# Mutating a helical minibinder against a J domain-containing protein

The target was a J domain-containing protein from Phycisphaerales.

Target sequence: MPEDAFDILGLEPGFDLDPARIERAFLTRAAQTHPDLVGDDDRAAALAARLTDARRQLDNLETRANLLLARLDGPGKDQDKSLPSGFLVEIMDLRERVESALASGDPDARRRELDAALAQRQDYHHRIRDLFILATPNRGGDAPLLRQIRTQLNAWRYIERLIEQLDSEYPADNPERGRLGPDSEQG

Starting binder: SEEYKRKRRAIHDKYSKKFRELAEEYRRKAVEIGVEAAAKEALKKYSKIFDEQDRELEELEKASQ

The predicted pose of the binder on its target:
């Protein structure tokens, strides 16, 4: 197994990671990739890029969750596209509401749908966190639990895409899938 | 950027049409073959359309870096 982002940064695998700890782990290791220390410019650049990519993966909560699931030998998004019971019909109805709000040009309707979708995002964050607590190393390979996490991640992706549609300030290259607030209880 | 936002909206508009057409198809199929069977067919198509949209948005995101 090649090293993953948790290994590269020397962090204990987990969903609920402190962003400051991720940054410290990155900076400490990045300081050791200077060409003078490595003895080769190309190797130094490759090591630095590897650290930067590992940091990027763990800074994004959705990417972090998918990485952690893969580390636990859970299914990837291309292997299992299942959704929670009833979610397909719910997302079809929700998409129609969202598109109606956007087409109306009414900023209050758009804001209401955005706030509802942001609340759903937080529900997925908390649900996935709780599932990972149950699935961490003391439990071992619990295949039904890992498939349940995959199902929740699949549903979250659909909600996240609606947030992108609703939020005019959605980041260009890093969707707002950050950590659960300690900045605020429920973001 | 404004160009990024315009392109992102265009991708969303393109796929919104496909999702609406699929929802209409689902409703017709639900009458013909039942809700459960229709949902199974719709899930497969919905997943495929969603993945296509995801790839286009990811490509746009990378190109805007």
């Amino acid at each position: 197994m090649p090293e993953d982002a948790f290994d590269i940064l020397g962090l204990e695998p987990g969903f609920d990671l402190d962003p400051a700890r991720i940054e410290r782990a990155f900076l400490t290791r990045a300081a050791q990739t200077h060409p003078d220390l490595v003895g080769d410019d190309d190797r130094a650049a490759a090591l630095a890029a590897r650290l930067t990519d590992a940091r990027r993966q763990l800074d994004n909560l959705e990417t972090r969750a998918n990485l952690l699931l893969a580390r636990l030998d859970g299914p990837g998004k291309d292997q299992d596209k299942s959704l929670p019971s009833g979610f397909l019909v719910e997302i079809m109805d929700l998409r129609e509401r969202v598109e109606s709000a956007l087409a109306s040009g009414d900023p209050d309707a758009r804001r209401r749908e955005l706030d509802a979708a942001l609340a759903q995002r937080q529900d997925y964050h908390h649900r996935i966190r709780d599932l990972f607590i149950l699935a961490t190393p003391n439990r071992g390979g619990d295949a039904p639990l890992l498939r349940q996490i995959r199902t929740q991640l699949n549903a979250w992706r659909y909600i996240e895409r609606l947030i992108e549609q609703l939020d005019s300030e959605y980041p260009a290259d890093n969707p707002e899938r950050g950590r659960l607030g300690p900045d605020s209880e429920q973001g | 950027s404004e160009e990024y936002k315009r392109k992102r909206r265009a991708i969303h508009d393109k796929y919104s049409k496909k999702f609406r057409e699929l929802a209409e198809e689902y409703r017709r199929k639900a009458v013909e073959i039942g809700v459960e069977a229709a949902a199974k067919e719709a899930l497969k198509k919905y997943s495929k359309i969603f993945d296509e949209q995801d790839r286009e948005l990811e490509e746009l995101e990378k190109a805007s870096q």

No affinity measurements stand behind this account; its structures and binding outcomes are all computed predictions.

## 1. Asp54Glu

Swapped into the starting binder, the Asp54Glu mutation boosted predicted binding. On binder helix 2, Asp54 had formed salt bridges with the target's Lys77 and Arg161, whereas Glu54 paired with Arg157 and Arg161. The longer side chain may have reached both arginines more comfortably. This variant became the template, the best design so far and the basis for further mutations.

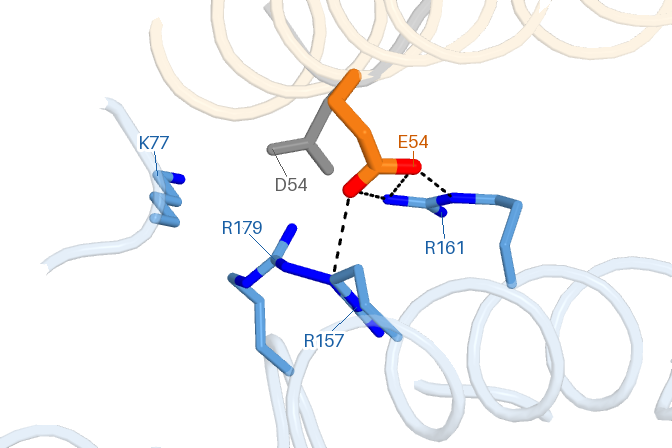
Asp54Glu beside target Lys77, Arg157, Arg161 and Arg179, with the old side chain gray, the new one orange and target residues blue. Each close-up shows one of several predicted models, with close polar atoms joined by dashes; a bond that most other predictions lack is treated as absent in the text.

## 2. His12Phe

With His12Phe on helix 1, the binder's modelled hold was essentially unchanged. Histidine had hydrogen-bonded to the target's Glu164 and Gln165, while phenylalanine lay against both and against Arg161. Added packing perhaps offset the lost hydrogen bonds. The template kept His12.

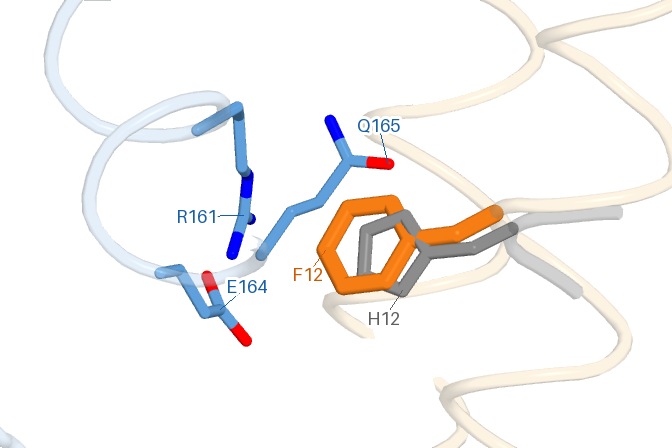
His12Phe with target Arg161, Glu164 and Gln165.

## 3. Tyr4Phe and Glu54Leu

Against the template, the variant carrying Tyr4Phe and Glu54Leu was predicted to bind far more weakly. No reliable bound arrangement emerged. Tyr4, early in helix 1, had made no lasting contact, so losing the salt bridges to target Arg157 and Arg161 was the likelier cause, though neither mutation was tested alone.

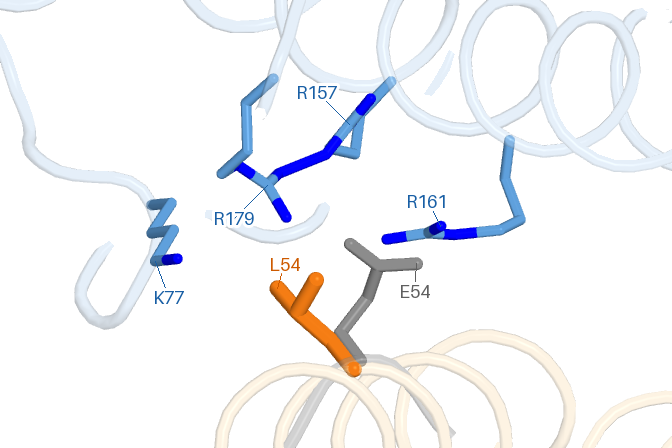
Glu54Leu overlaid on the template complex, near target Arg157 and Arg161.

## 4. Glu61Arg

Placed in the template, Glu61Arg greatly impaired predicted binding. Glu61, late in helix 2, had no steady partner. Arginine paired with target Glu164 and touched Ala172, but also approached the target's positive Arg177, and binder Arg8 lost its own salt bridge to Glu164. Repulsion and competition for that acid may have outweighed the gains.

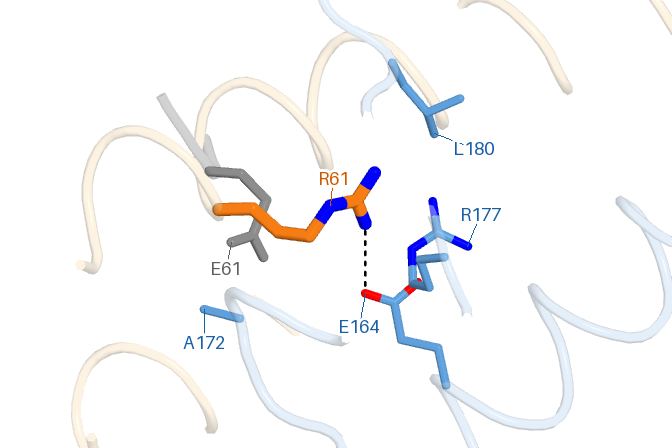
Glu61Arg among target Glu164, Ala172, Arg177 and Leu180.

## 5. Tyr46Met

With Tyr46Met, the computed hold loosened sharply. From helix 2, tyrosine had nestled against the target's Leu88, Ile91, Met92 and Tyr158 and hydrogen-bonded to Arg95. Methionine lost the Met92 and Arg95 contacts, suggesting that a flexible chain filled this largely nonpolar patch less well than a broad ring.

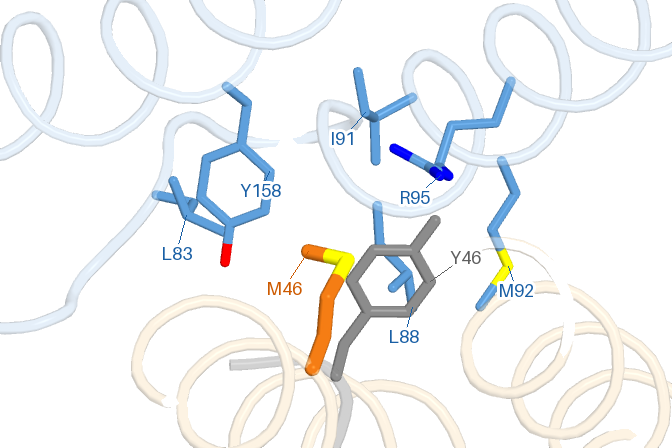
Tyr46Met with target Leu88, Ile91, Met92, Arg95 and Tyr158.

## 6. Phe50Leu

The Phe50Leu variant was expected to bind much more weakly than the template. Phe50, midway along helix 2, had rested against the target's Arg157, Tyr158 and Arg161; with leucine, the binder could not be placed with confidence. Aromatic rings stack well against tyrosine and arginine, which leucine probably could not match.

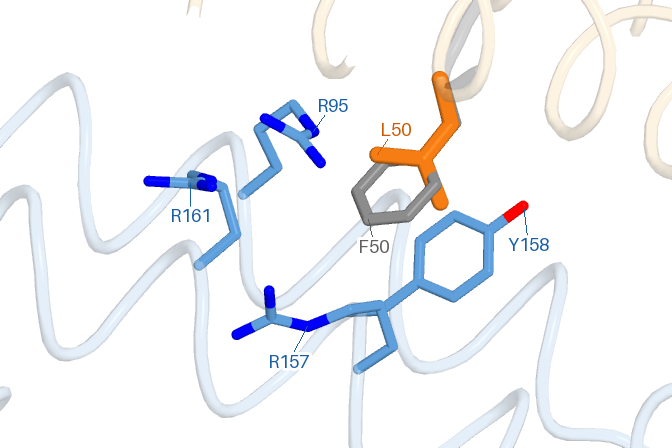
Phe50Leu overlaid on the template complex, with target Arg95, Arg157, Tyr158 and Arg161.

## 7. Glu54Trp and Leu57Asp

Introduced together on helix 2, Glu54Trp and Leu57Asp severely impaired predicted binding and left the binding mode uncertain. Tryptophan removed the charge that had paired with target Arg157 and Arg161, while aspartate replaced a leucine that had leaned on Arg161. Either loss could have been responsible.

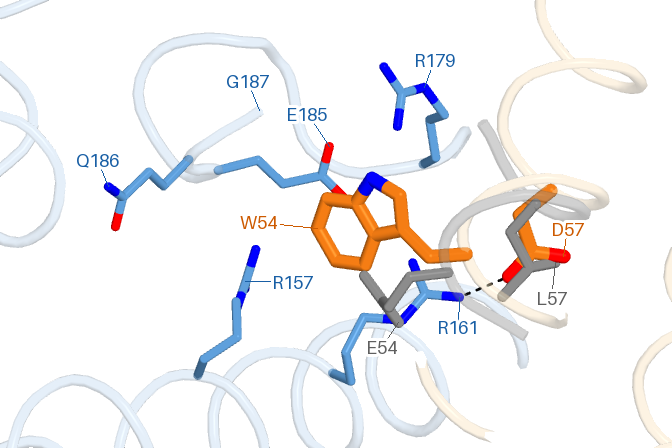
Glu54Trp and Leu57Asp with target residues including Arg157, Arg161 and Arg179.

## 8. Tyr46Leu and Leu57Asp

With Tyr46Leu and Leu57Asp, the modelled grip loosened drastically, and no dependable complex was found. The binder had given up both its ring beside target Leu88 and Ile91 and a nonpolar contact with Arg161. Leu57Asp had now appeared in two poor variants, but its own effect remained unresolved.

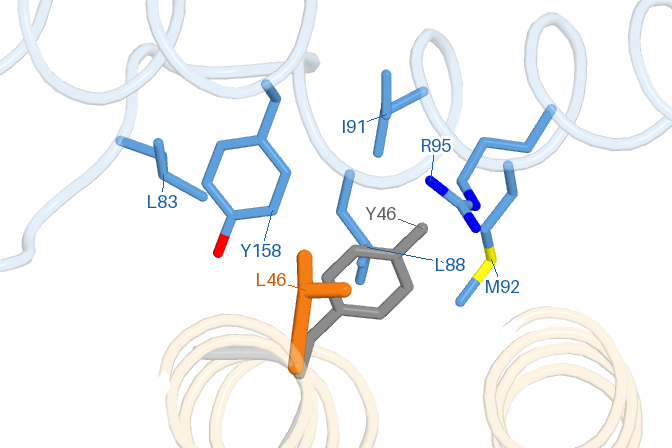
Tyr46Leu with target Leu88, Ile91, Met92, Arg95 and Tyr158.

## 9. Arg20Lys and Glu54Tyr

Relative to the template, the variant with Arg20Lys and Glu54Tyr had far weaker predicted binding and no trustworthy placement. Arg20 on helix 1 had formed a salt bridge with target Glu99. Lysine preserved that positive charge, whereas tyrosine removed the acid facing the target's arginines, making position 54 the stronger suspect without clearing position 20.

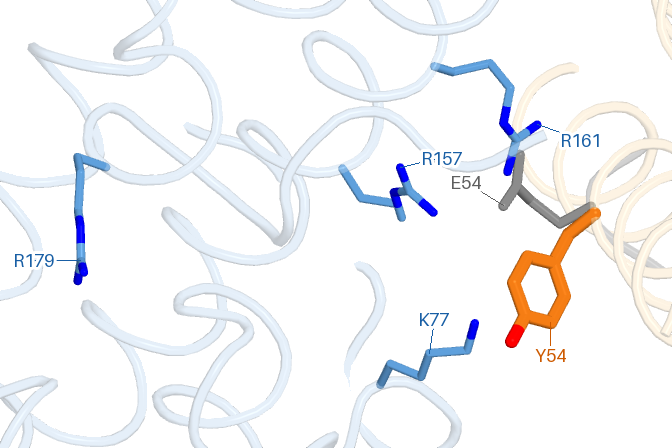
Glu54Tyr with target Lys77, Arg157, Arg161 and Arg179.

## 10. Tyr46Phe and Glu54Asp

Swapped into the template, Tyr46Phe and Glu54Asp left predicted binding about the same. Phe46 lost the Met92 contact and the hydrogen bond to Arg95, yet still lay against target Leu88, Ile91, Arg95 and Tyr158. Asp54 formed salt bridges with target Lys77, Arg157 and Arg161. Keeping a ring and an acid apparently sufficed, although opposing effects might have cancelled. Neither mutation was carried forward.

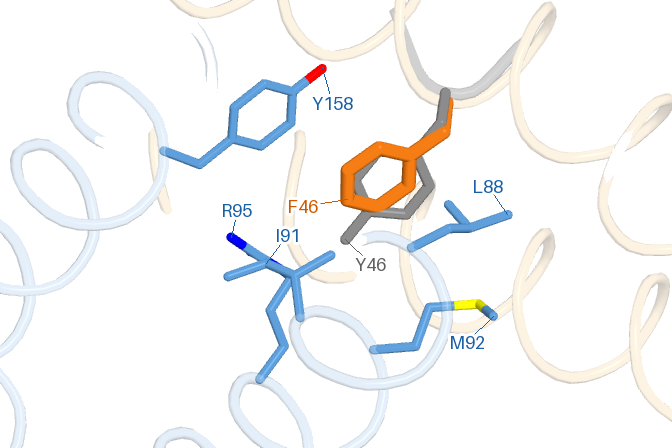
Tyr46Phe with target Leu88, Ile91, Met92, Arg95 and Tyr158.

## 11. Glu54Gln

With Glu54Gln, the predicted hold became far looser. The binder settled in a different arrangement, where Gln54 merely grazed target Arg127 instead of pairing with Arg157 and Arg161. Because glutamine resembles glutamate in size but is neutral, this was the clearest sign that position 54 needed a negative charge.

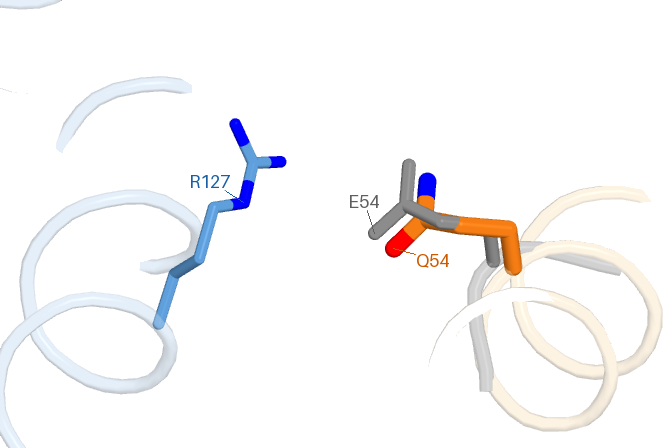
Glu54Gln near target Arg127, with the template binder superimposed on the variant.

## 12. Ser16Asp and Glu61Arg

The variant combining Ser16Asp and Glu61Arg was predicted to bind more tightly than the template. On helix 1, Ser16 had hydrogen-bonded to target Glu99; Asp16 lay against that residue despite their like charges, and binder Arg20 gained packing there too. Arg61 touched target Ala172, this time without pairing with Glu164 or approaching Arg177.

Since Glu61Arg alone had fared far worse, Asp16 made the difference in this pairing, although the contacts did not clearly explain why and Ser16Asp was never tried alone. Both mutations entered the template.

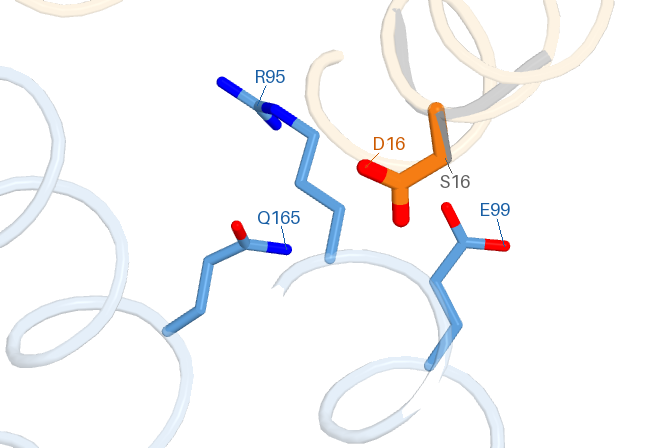
Ser16Asp with target Arg95, Glu99 and Gln165.

## 13. Phe50Asn

In the new template, Phe50Asn impaired computed binding. Asparagine still touched target Tyr158 and hydrogen-bonded to Arg161, but lost the ring's packing against Arg157 and Arg161. As with leucine, a smaller, nonaromatic side chain seemed a poor substitute, and Phe50 stayed.

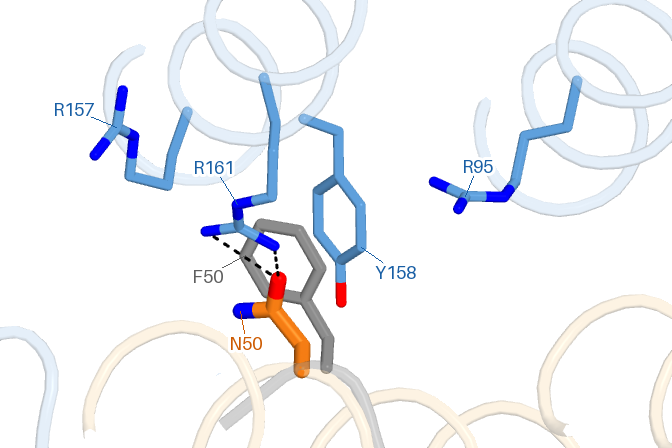
Phe50Asn with target Arg95, Arg157, Tyr158 and Arg161.

## 14. Tyr4His and Ala23Gly

With Tyr4His and Ala23Gly, both on helix 1, the expected hold loosened. In this template Tyr4 touched target Ala172, a contact histidine did not sustain. Ala23 had sat against target Met92, which glycine only brushed. Glycine also tends to destabilize helices, so lost packing or a less stable helix could have contributed.

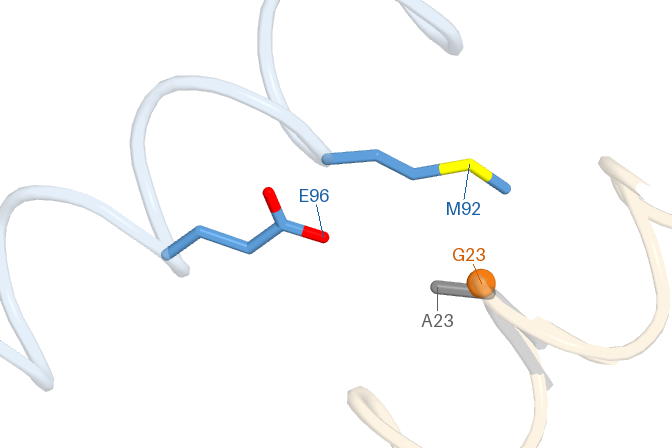
Ala23Gly with target Met92 and Glu96.

## 15. Arg27Gln

Compared with the template, the Arg27Gln variant was predicted to bind far more weakly, and its position on the target was uncertain. Arg27 on helix 1 had formed a salt bridge with target Glu96. Shorter, neutral glutamine could not supply that pairing, which had probably helped anchor the helix.

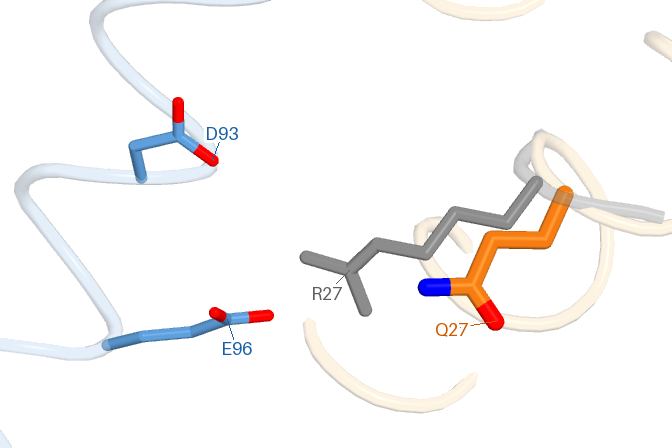
Arg27Gln overlaid on the template complex, with target Asp93 and Glu96.

## 16. Phe19Glu and Gln53Asp

Added to the template, Phe19Glu and Gln53Asp greatly reduced modelled binding. Glu19 on helix 1 lay against target Arg95, as phenylalanine had. On helix 2, Asp53 gained a salt bridge to target Arg161, which glutamine had only skimmed. These local contacts did not explain the decline, though elsewhere binder Arg8 lost its salt bridge and His12 its hydrogen bond to target Glu164.

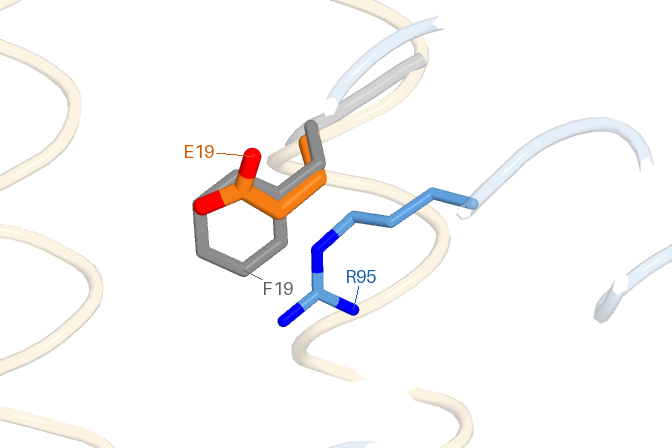
Phe19Glu beside target Arg95.

## 17. Ala23Met

With Ala23Met, the computed hold loosened greatly. The binder relocated, and position 23 moved from target Met92 to Asp130, Ile133 and Leu134. Methionine was probably too bulky for the space alanine had occupied, so the template was retained.

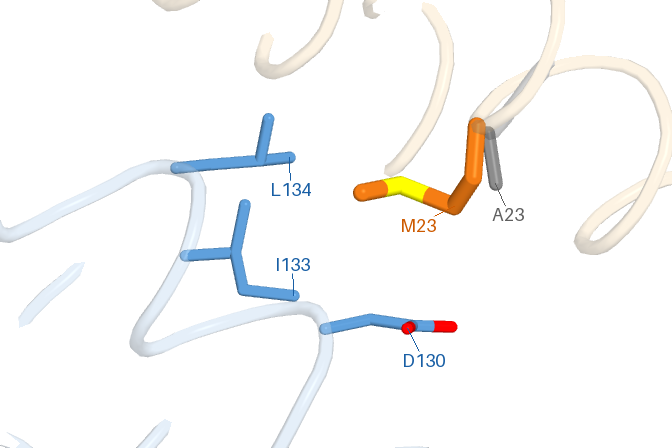
Ala23Met near target Asp130, Ile133 and Leu134, with the template binder superimposed on the variant.

## The resulting design and its lessons

The best design was variant 12, carrying Ser16Asp, Asp54Glu and Glu61Arg. It was predicted to bind far better than the starting binder.

Final sequence: SEEYKRKRRAIHDKYDKKFRELAEEYRRKAVEIGVEAAAKEALKKYSKIFDEQERELEELRKASQ

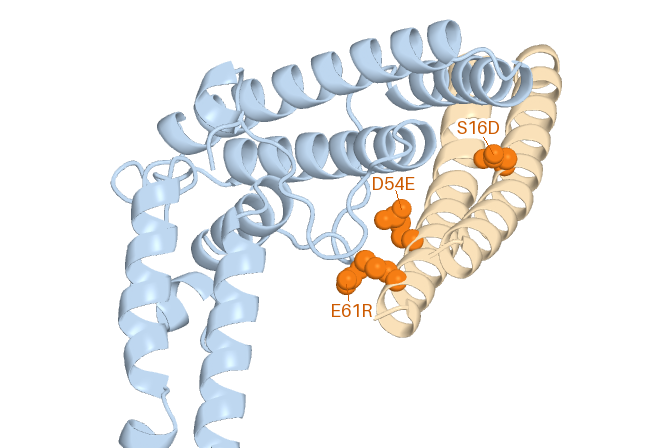
The final complex, with the target pale blue, the binder pale orange and the side chains of Ser16Asp, Asp54Glu and Glu61Arg as orange spheres.

On binder helix 2, the predictions favored an aromatic ring at position 46 against target Leu88, Ile91 and Tyr158, phenylalanine at 50 against Arg157, Tyr158 and Arg161, and an acid at 54, preferably glutamate, to pair with those arginines. On helix 1, they favored a small alanine at 23 beside target Met92 and arginine at 27 facing Glu96, while position 12 accepted histidine or phenylalanine. Binder Arg61 was favored only alongside Asp16.

The predictions argued against neutralizing position 27 or 54, removing the ring at 46 or 50, and adding bulk at 23. Acids at 19, 53 and 57 also appeared in poor variants, but only within paired mutations, so that warning was less certain.